# Reshaping a minibinder against a heptose phosphatase

Our target was bacterial D,D-heptose 1,7-bisphosphate phosphatase.

Target sequence: MFEDADGTYGHGRPAVFLDRDGVLNVDHGFVSTPERWEWVCDAPAAVAELNALGYLVVVATNQSGIGRGHFSEKDFAGITAWMRERLADHGATVDAVYHCPHHPTEAIGAYRRDCECRKPRPGMLLAAIADLGIDASASYLIGDSGRDIEAAEAAGVTGLHFEGGSLLAFVRENVPRPPL

Starting binder: MSEEDLRLAERAIRAYVERLSKRYKRPLEYEPAMEGKRYMLYEVTLKDGRRPIFVSISIEDGRVVSISAY

This is the structural model for those sequences.
Amino acid sequence: MFEDADGTYGHGRPAVFLDRDGVLNVDHGFVSTPERWEWVCDAPAAVAELNALGYLVVVATNQSGIGRGHFSEKDFAGITAWMRERLADHGATVDAVYHCPHHPTEAIGAYRRDCECRKPRPGMLLAAIADLGIDASASYLIGDSGRDIEAAEAAGVTGLHFEGGSLLAFVRENVPRPPL
Amino acid sequence: MSEEDLRLAERAIRAYVERLSKRYKRPLEYEPAMEGKRYMLYEVTLKDGRRPIFVSISIEDGRVVSISAY
Repeated sequence: MFEDADGTYGHGRPAVFLDRDGVLNVDHGFVSTPERWEWVCDAPAAVAELNALGYLVVVATNQSGIGRGHFSEKDFAGITAWMRERLADHGATVDAVYHCPHHPTEAIGAYRRDCECRKPRPGMLLAAIADLGIDASASYLIGDSGRDIEAAEAAGVTGLHFEGGSLLAFVRENVPRPPL
Repeated sequence: MSEEDLRLAERAIRAYVERLSKRYKRPLEYEPAMEGKRYMLYEVTLKDGRRPIFVSISIEDGRVVSISAY
């Protein structure tokens, strides 16, 4: 997505990046099945609000449980598809999902690496920005840890630190209307 | 999912994988991986040592409403 010849849309699209664990779902550790999924308060409604505001909504999540052997890429894809179906039931859409399965010391085999995608490094955000034509300077990340904020800032995205409670209330208080 | 929905999902993943094959400059294979209430997840194999790509095809009211890759 990018500017056409007449310059009508001279910048990319604004986006809100969301962490998964601690932002969309309660961080119960290695959440890979519906039975272990618990929504953060008002999270589906918060995503719908972001949709209504006109933001692309992109999940960017560290998932070292894959590399550590606690669950598989297939398990992650399954819980992610399930999550998006539940969001659709609430009229909410996630436009893309990026994950990092690596860990520098505790992962198994090829997953053990000091990669560019694991937050606080910005690799997942940079990939989404390139793939989706995102305007980083008009975009936000909502995360529950310092790693998230650091990754956002390294990608030119404003980091917003979520400390719990209603995600919808947080969105309404902290995420502005996107530029026209 | 109904037999009609499964046929729609199959048509969608076939078309998606054909486009992806052009991007990767090689034929790619896929197989069903998981069936949800209103989606089918497919595993797409790259055959070059890289991990597979998972693609979900979501269907509502007899139509494909989204295609997502992971």

Every structure here was predicted, and every binding outcome was computed from those structures rather than measured.

## Step 1: R51P/Y70F

Let's begin with R51P/Y70F. The binder's loop residue R51 formed a salt bridge with target E73, while Y70, on strand 4, lay against target A77, T80 and V97 and hydrogen-bonded to R84. With both replacements, the design ranked far below the start in predicted binding.

P51 only grazed target Y111. F70 kept A77 and T80 but lost V97 and, lacking a hydroxyl, the hydrogen bond. Either polar loss could have mattered.

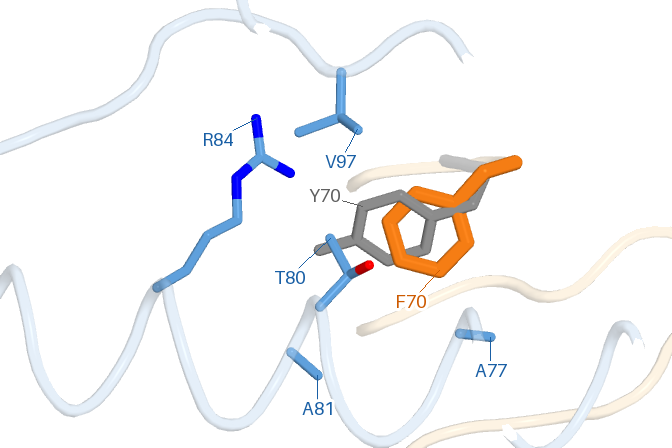
Y70F beside target A77, T80, R84 and V97, with the old side chain gray, the new one orange and target residues blue. Throughout, dashed lines are the polar contacts of just the one model drawn; some don't hold up in repeat predictions, and the text doesn't count them.

## Step 2: L41K

On the binder's strand 2, L41 rested against target A77. The predicted effect of L41K on binding was strongly negative.

The variant could not be placed reliably on the target. Burying a charge is costly, and alanine's methyl group probably offered lysine no compensation.

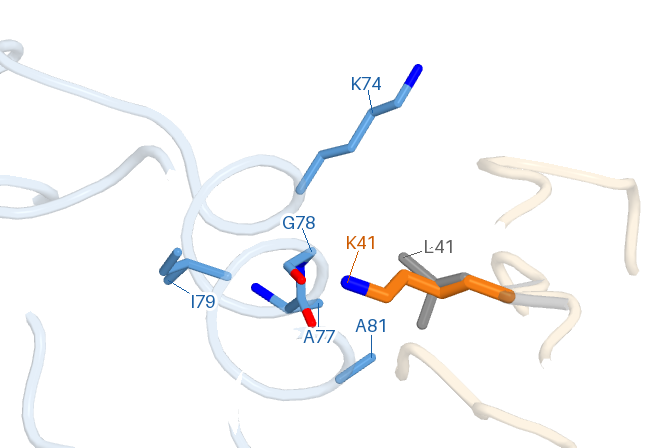
L41K laid onto the earlier design's pose, near target K74, A77, G78 and A81.

## Step 3: R51V/Y70M

Next, R51V/Y70M replaced the arginine paired with target E73 and the tyrosine touching target A77, T80, V97 and R84. For predicted binding, this was detrimental.

V51 made no lasting contact, and M70 kept only A77 and T80. Hydrophobic contact alone apparently could not substitute for the polar links, though we cannot separate the two replacements.

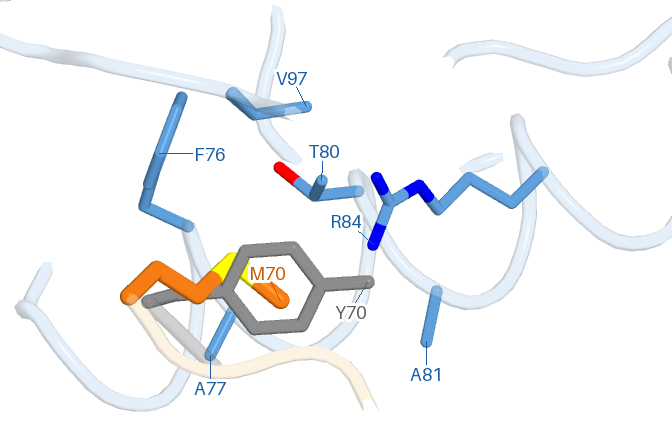
Y70M near target A77, T80, R84 and V97.

## Step 4: L41F

L41F put an aromatic ring where the binder's leucine met target A77. With it, the design was expected to bind far less well than the best design so far, still the starting sequence.

No dependable binding arrangement emerged. Phenylalanine is hydrophobic too, so its broad, rigid shape was the likelier problem against the target helix.

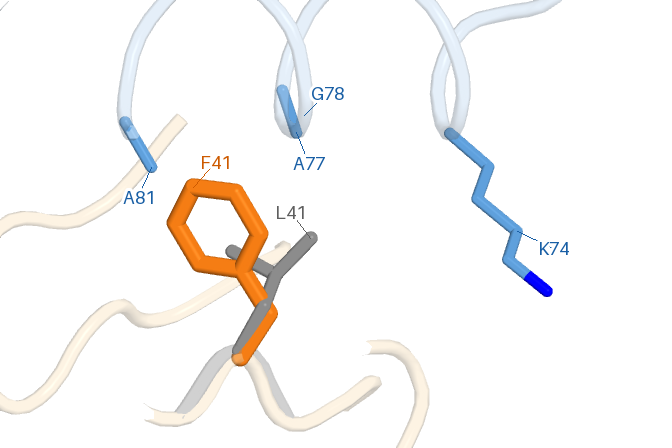
L41F superimposed on the earlier design's pose, with target K74, A77, G78 and A81.

## Step 5: L41Y

What about L41Y, which offered target A77 a ring with a hydroxyl in place of leucine? The computed effect on binding was sharply negative.

Again the binder's placement was uncertain. Taken together, lysine, phenylalanine and tyrosine suggested that this spot preferred a compact aliphatic side chain.

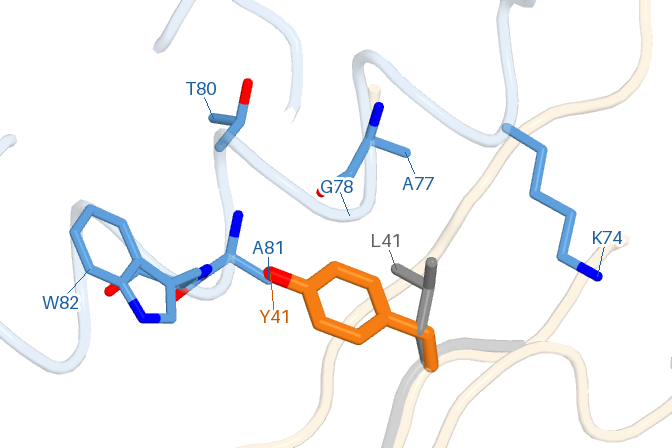
L41Y overlaid on the earlier design's pose, near target A77, T80, A81 and W82.

## Step 6: R38Y/R51K

R38Y/R51K changed two binder loop residues. R38 formed salt bridges with target E85 and D89 and a backbone hydrogen bond to E85, while sitting near the like-charged target R86. R51 paired with target E73. For binding, the combination was predicted to be detrimental.

K51 preserved its salt bridge. Y38 kept the backbone bond and hydrogen-bonded to D89, but the salt bridges there disappeared, plausibly explaining the decline. Elsewhere, binder K37 gained a backbone hydrogen bond to target E85, and binder A33 lost its own to target K74.

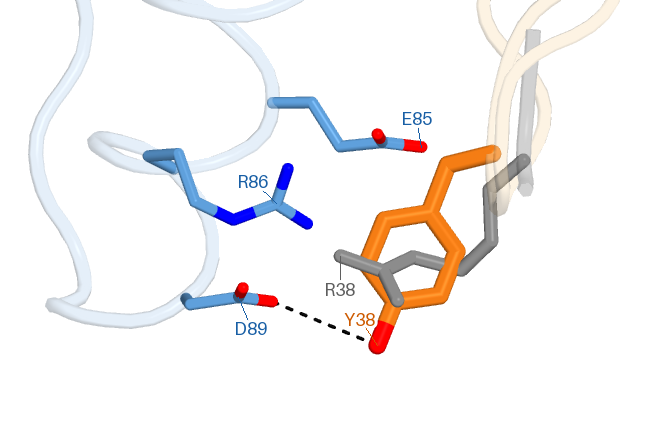
R38Y beside target E85, R86 and D89.

## Step 7: A33V/I59V

Now consider A33V/I59V. Binder A33, on strand 1, made a backbone hydrogen bond to target K74, whereas I59, on strand 3, had no consistent partner. With these replacements, the design ranked alongside the best design so far in predicted binding, and neither was kept.

V33 leaned on K74 without the hydrogen bond, V59 stayed uninvolved, and binder K37 gained a backbone bond to target E85. These changes may have balanced out.

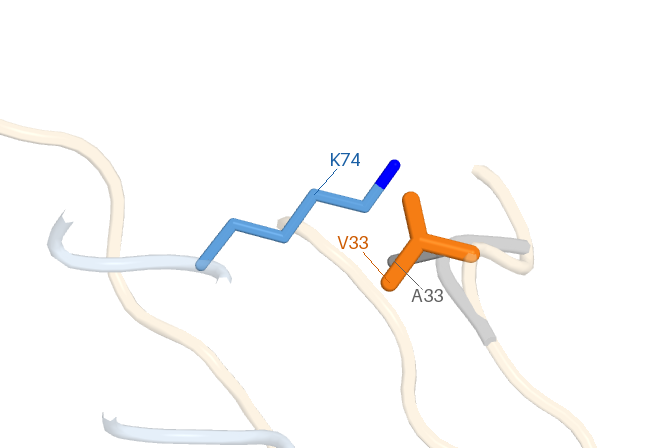
A33V next to target K74.

## Step 8: D5S

D5S removed a negative charge from the binder's first helix, at a position without persistent target contact. Its modelled effect on binding was neutral, and D5 stayed.

Serine found no partner either, presumably because this position lay too far from the interface.

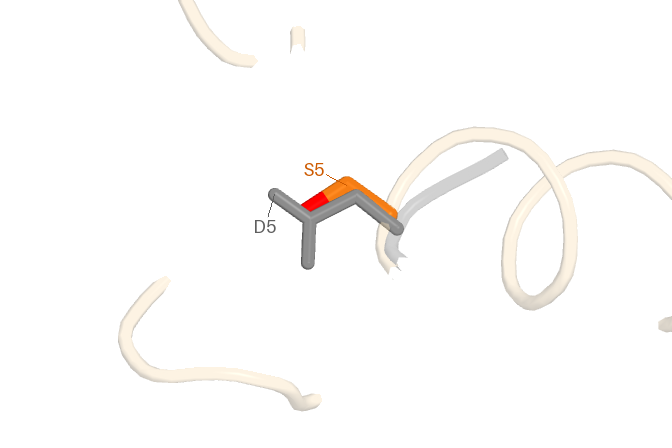
D5S, with no target residue close enough to be drawn.

## Step 9: S56E

On the binder's strand 3, S56 just brushed target A81. For predicted binding, S56E was beneficial, and this became the best design so far.

E56 settled against A81 and formed a salt bridge with target R84. Binder K37 gained the backbone bond to target E85, while binder A33 lost its bond to target K74. A longer polar side chain probably suited this spot, covering the alanine with its stem and bringing its tip near the arginine.

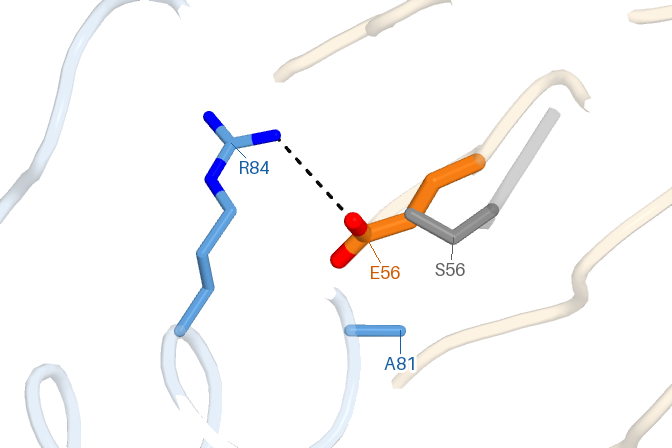
S56E beside target A81 and R84.

## Step 10: E56I

E56I exchanged that glutamate, which touched target A81 and paired with R84, for a hydrophobic residue. With it, predicted binding fell far below that of the best design so far.

There was no trustworthy complex to inspect. Isoleucine branches close to the backbone and lacks a polar tip, and either feature might have fitted poorly beside R84.

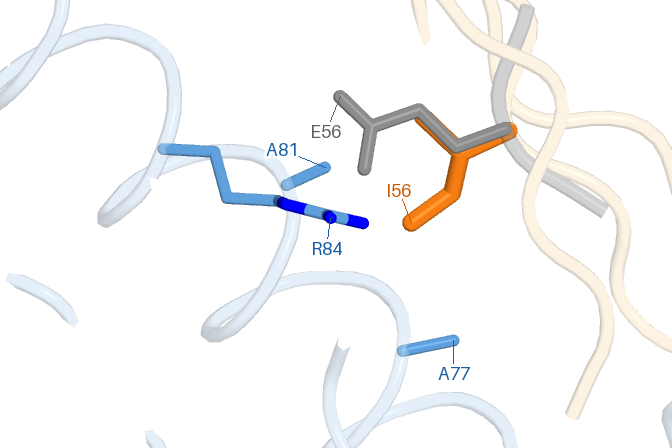
E56I with target A81 and R84.

## Step 11: F54W

Also on strand 3, binder F54 lay across target E73, K74 and A77. The expected effect of F54W on binding was strongly negative.

W54 touched the same residues, so the contacts did not explain the result. Perhaps the larger ring fitted that surface less comfortably.

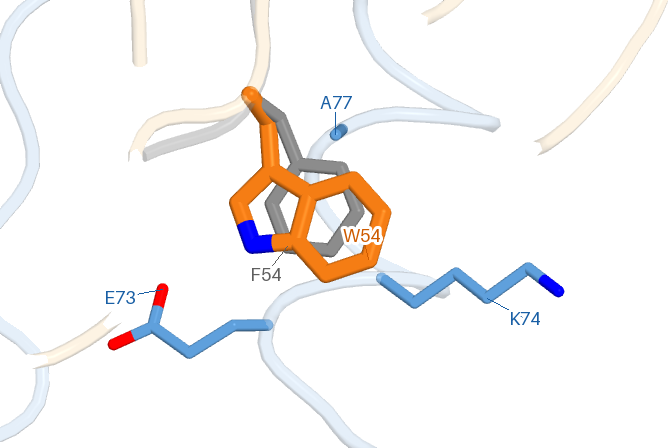
F54W against target E73, K74 and A77.

## Step 12: A33D/L41I

Then came A33D/L41I. By now binder A33 only skimmed target K74, while L41 still met target A77. For computed binding, the pair was highly detrimental.

Yet D33 made a salt bridge with K74, and I41 reached target A81 as well as A77, leaving the decline unexplained by contacts. Aspartate's poor fit in strands or isoleucine's different branching might have contributed, but neither was tested alone.

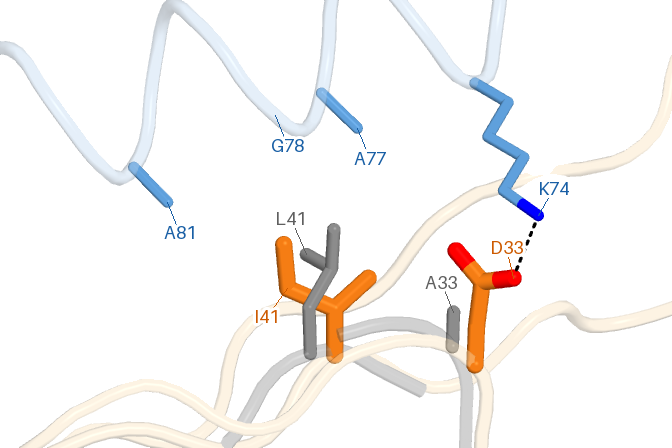
A33D/L41I near target K74, A77, G78 and A81.

## Step 13: E56Q

E56Q kept the shape but removed the charge of the binder residue that contacted target A81 and bridged to R84. With it, the design ranked about level with the best design so far in modelled binding, and E56 was retained.

Q56 still covered A81 without the salt bridge, and binder R38 gained a hydrogen bond to the backbone of target E85. Notice the implication: length and polarity may have mattered more here than charge.

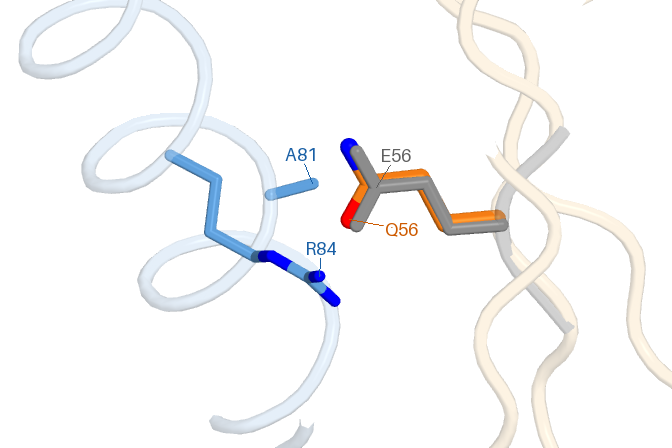
E56Q alongside target A81 and R84.

## Step 14: M34Q/S58V

M34Q/S58V altered two binder strands. M34, on strand 1, sat against target G78, and S58, on strand 3, had no regular target contact. The predicted effect on binding was positive, so both replacements were carried forward with S56E.

Q34 stayed against G78 and added a hydrogen bond to its backbone, which glycine leaves relatively accessible. That bond was a plausible cause, although V58, still without a partner, might have helped by stabilizing its strand.

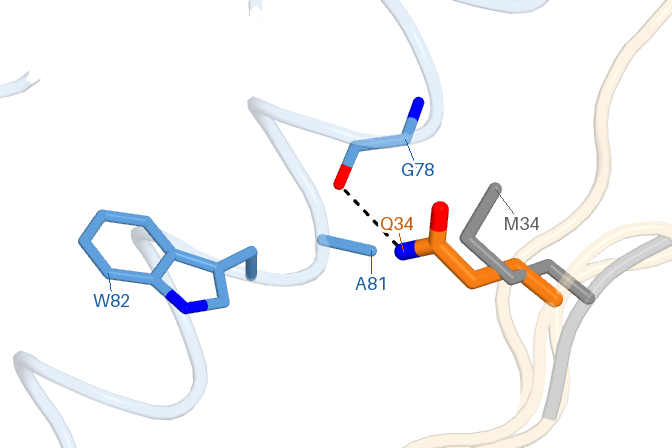
M34Q near target G78, A81 and W82.

## Step 15: Q34E/E43P

Q34E/E43P replaced the glutamine bonded to target G78, along with binder E43, a strand 2 residue in marginal contact with target K74. For binding, this was predicted to be severely detrimental.

The variant had no convincing position on the target. Proline could have disrupted the sheet, and glutamate cannot donate a hydrogen bond as glutamine does, so either might have been responsible.

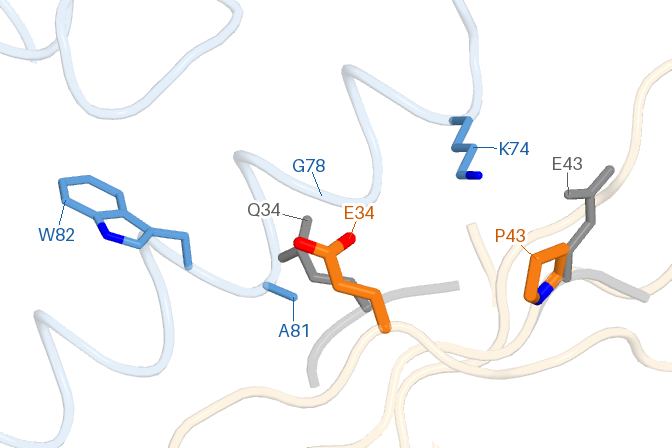
Q34E/E43P laid onto the earlier design's pose, with target K74, G78, A81 and W82.

## Step 16: R51G/E56W

Next was R51G/E56W. Binder R51 paired with target E73, while binder E56 touched target A81 and paired with R84. With both replaced, the design ranked far below the best design so far in predicted binding.

G51 lost hold of the target, W56 lay against A81 and R84 without a salt bridge, and binder S68 lost its hydrogen bond to R84. Those polar losses probably hurt, and glycine may also have loosened the loop.

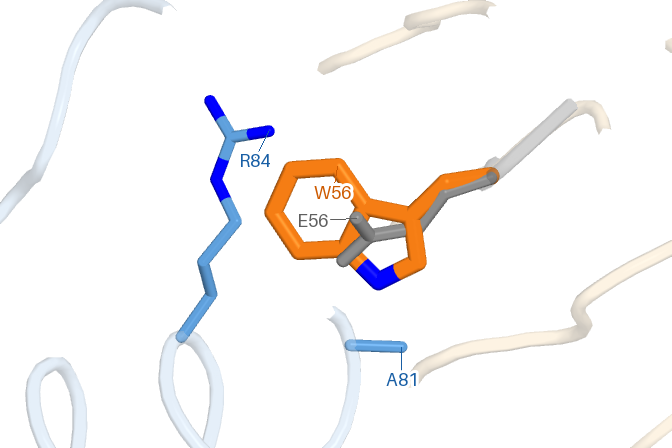
E56W beside target A81 and R84.

## Step 17: R38I/L41A

R38I/L41A changed the binder arginine that engaged target E85 and D89, and shortened the leucine facing target A77. The computed effect on binding was heavily negative.

The modelled complex was too uncertain to interpret. Isoleucine could not pair with those acids, and alanine probably left a gap, but their separate costs remained unknown.

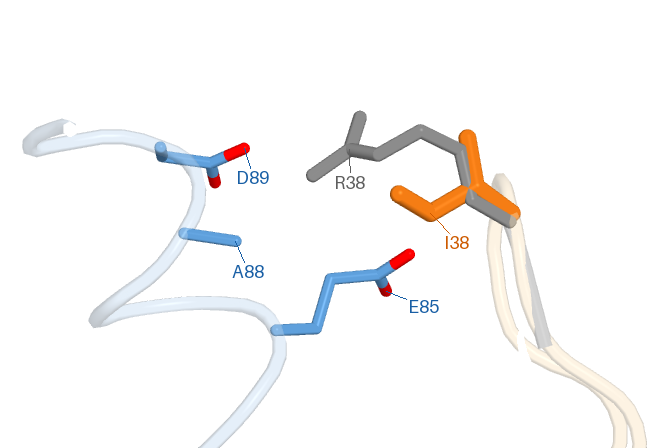
R38I superimposed on the earlier design's pose, near target E85, A88 and D89.

## Step 18: S68L

On the binder's strand 4, S68 hydrogen-bonded to target R84. For predicted binding, S68L was beneficial, and it was kept.

L68 nestled against target R84 and A96. Other binder residues gained packing too: L41 with target A81, R51 with target P101, and E56 with R84. Arginine has a hydrocarbon stem, and this broader packing apparently outweighed losing the hydrogen bonds to R84 from both S68 and Y70.

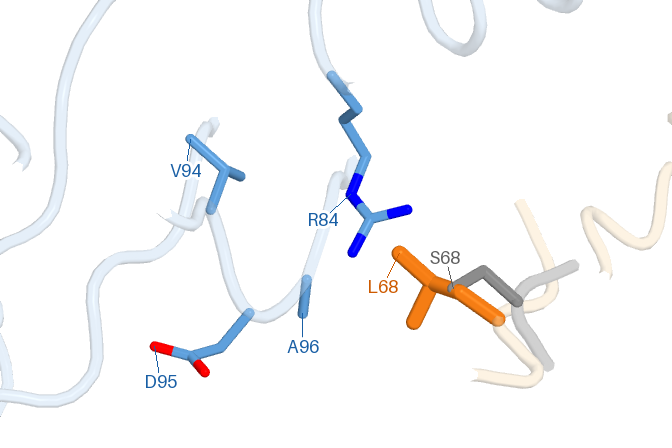
S68L near target R84, V94, D95 and A96.

## What this target wants from a binder

The best design overall carried M34Q/S56E/S58V/S68L. It ranked far above the start in predicted binding, with a confidently modelled interface.

Final binder: MSEEDLRLAERAIRAYVERLSKRYKRPLEYEPAQEGKRYMLYEVTLKDGRRPIFVEIVIEDGRVVSILAY

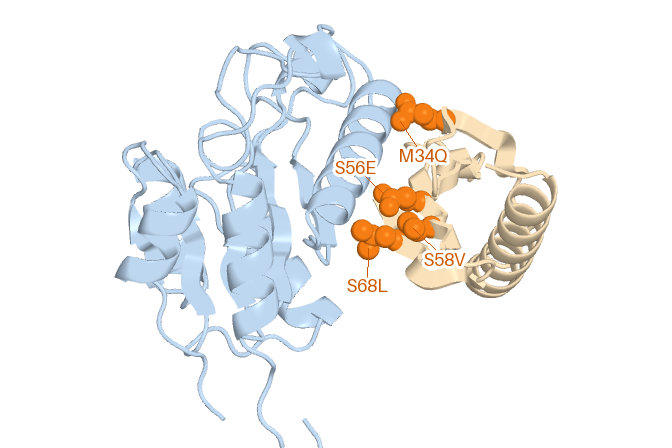
The whole final complex, with the target pale blue, the binder pale orange and side chains that differ from the start as orange spheres.

So what should you take away? The predictions favored a binder sheet laid against the target's helical surface, with a closely fitted hydrophobic center. Binder Y39, L41, F54 and Y70 covered the area around target A77 and A81, and L68 extended that coverage to target R84 and A96. Y70 ended up hydrogen-bonded to the backbone of target A81.

Around that center, they favored positive side chains at binder positions 38 and 51, facing target E85 and D89 at one end and E73 at the other. Binder position 56 did best with a long polar residue, glutamate or glutamine. Binder Q34 supplied a hydrogen bond to the backbone of target G78, although its benefit was never separated from that of V58.

The predictions argued against lysine or aromatic rings at binder position 41, tryptophan at 54 and isoleucine at 56. Paired replacements also cautioned, less directly, against proline within a strand, removing the loop charges or replacing Y70. Added contacts alone did not guarantee better predicted binding, and the shape of each side chain appeared to matter as well.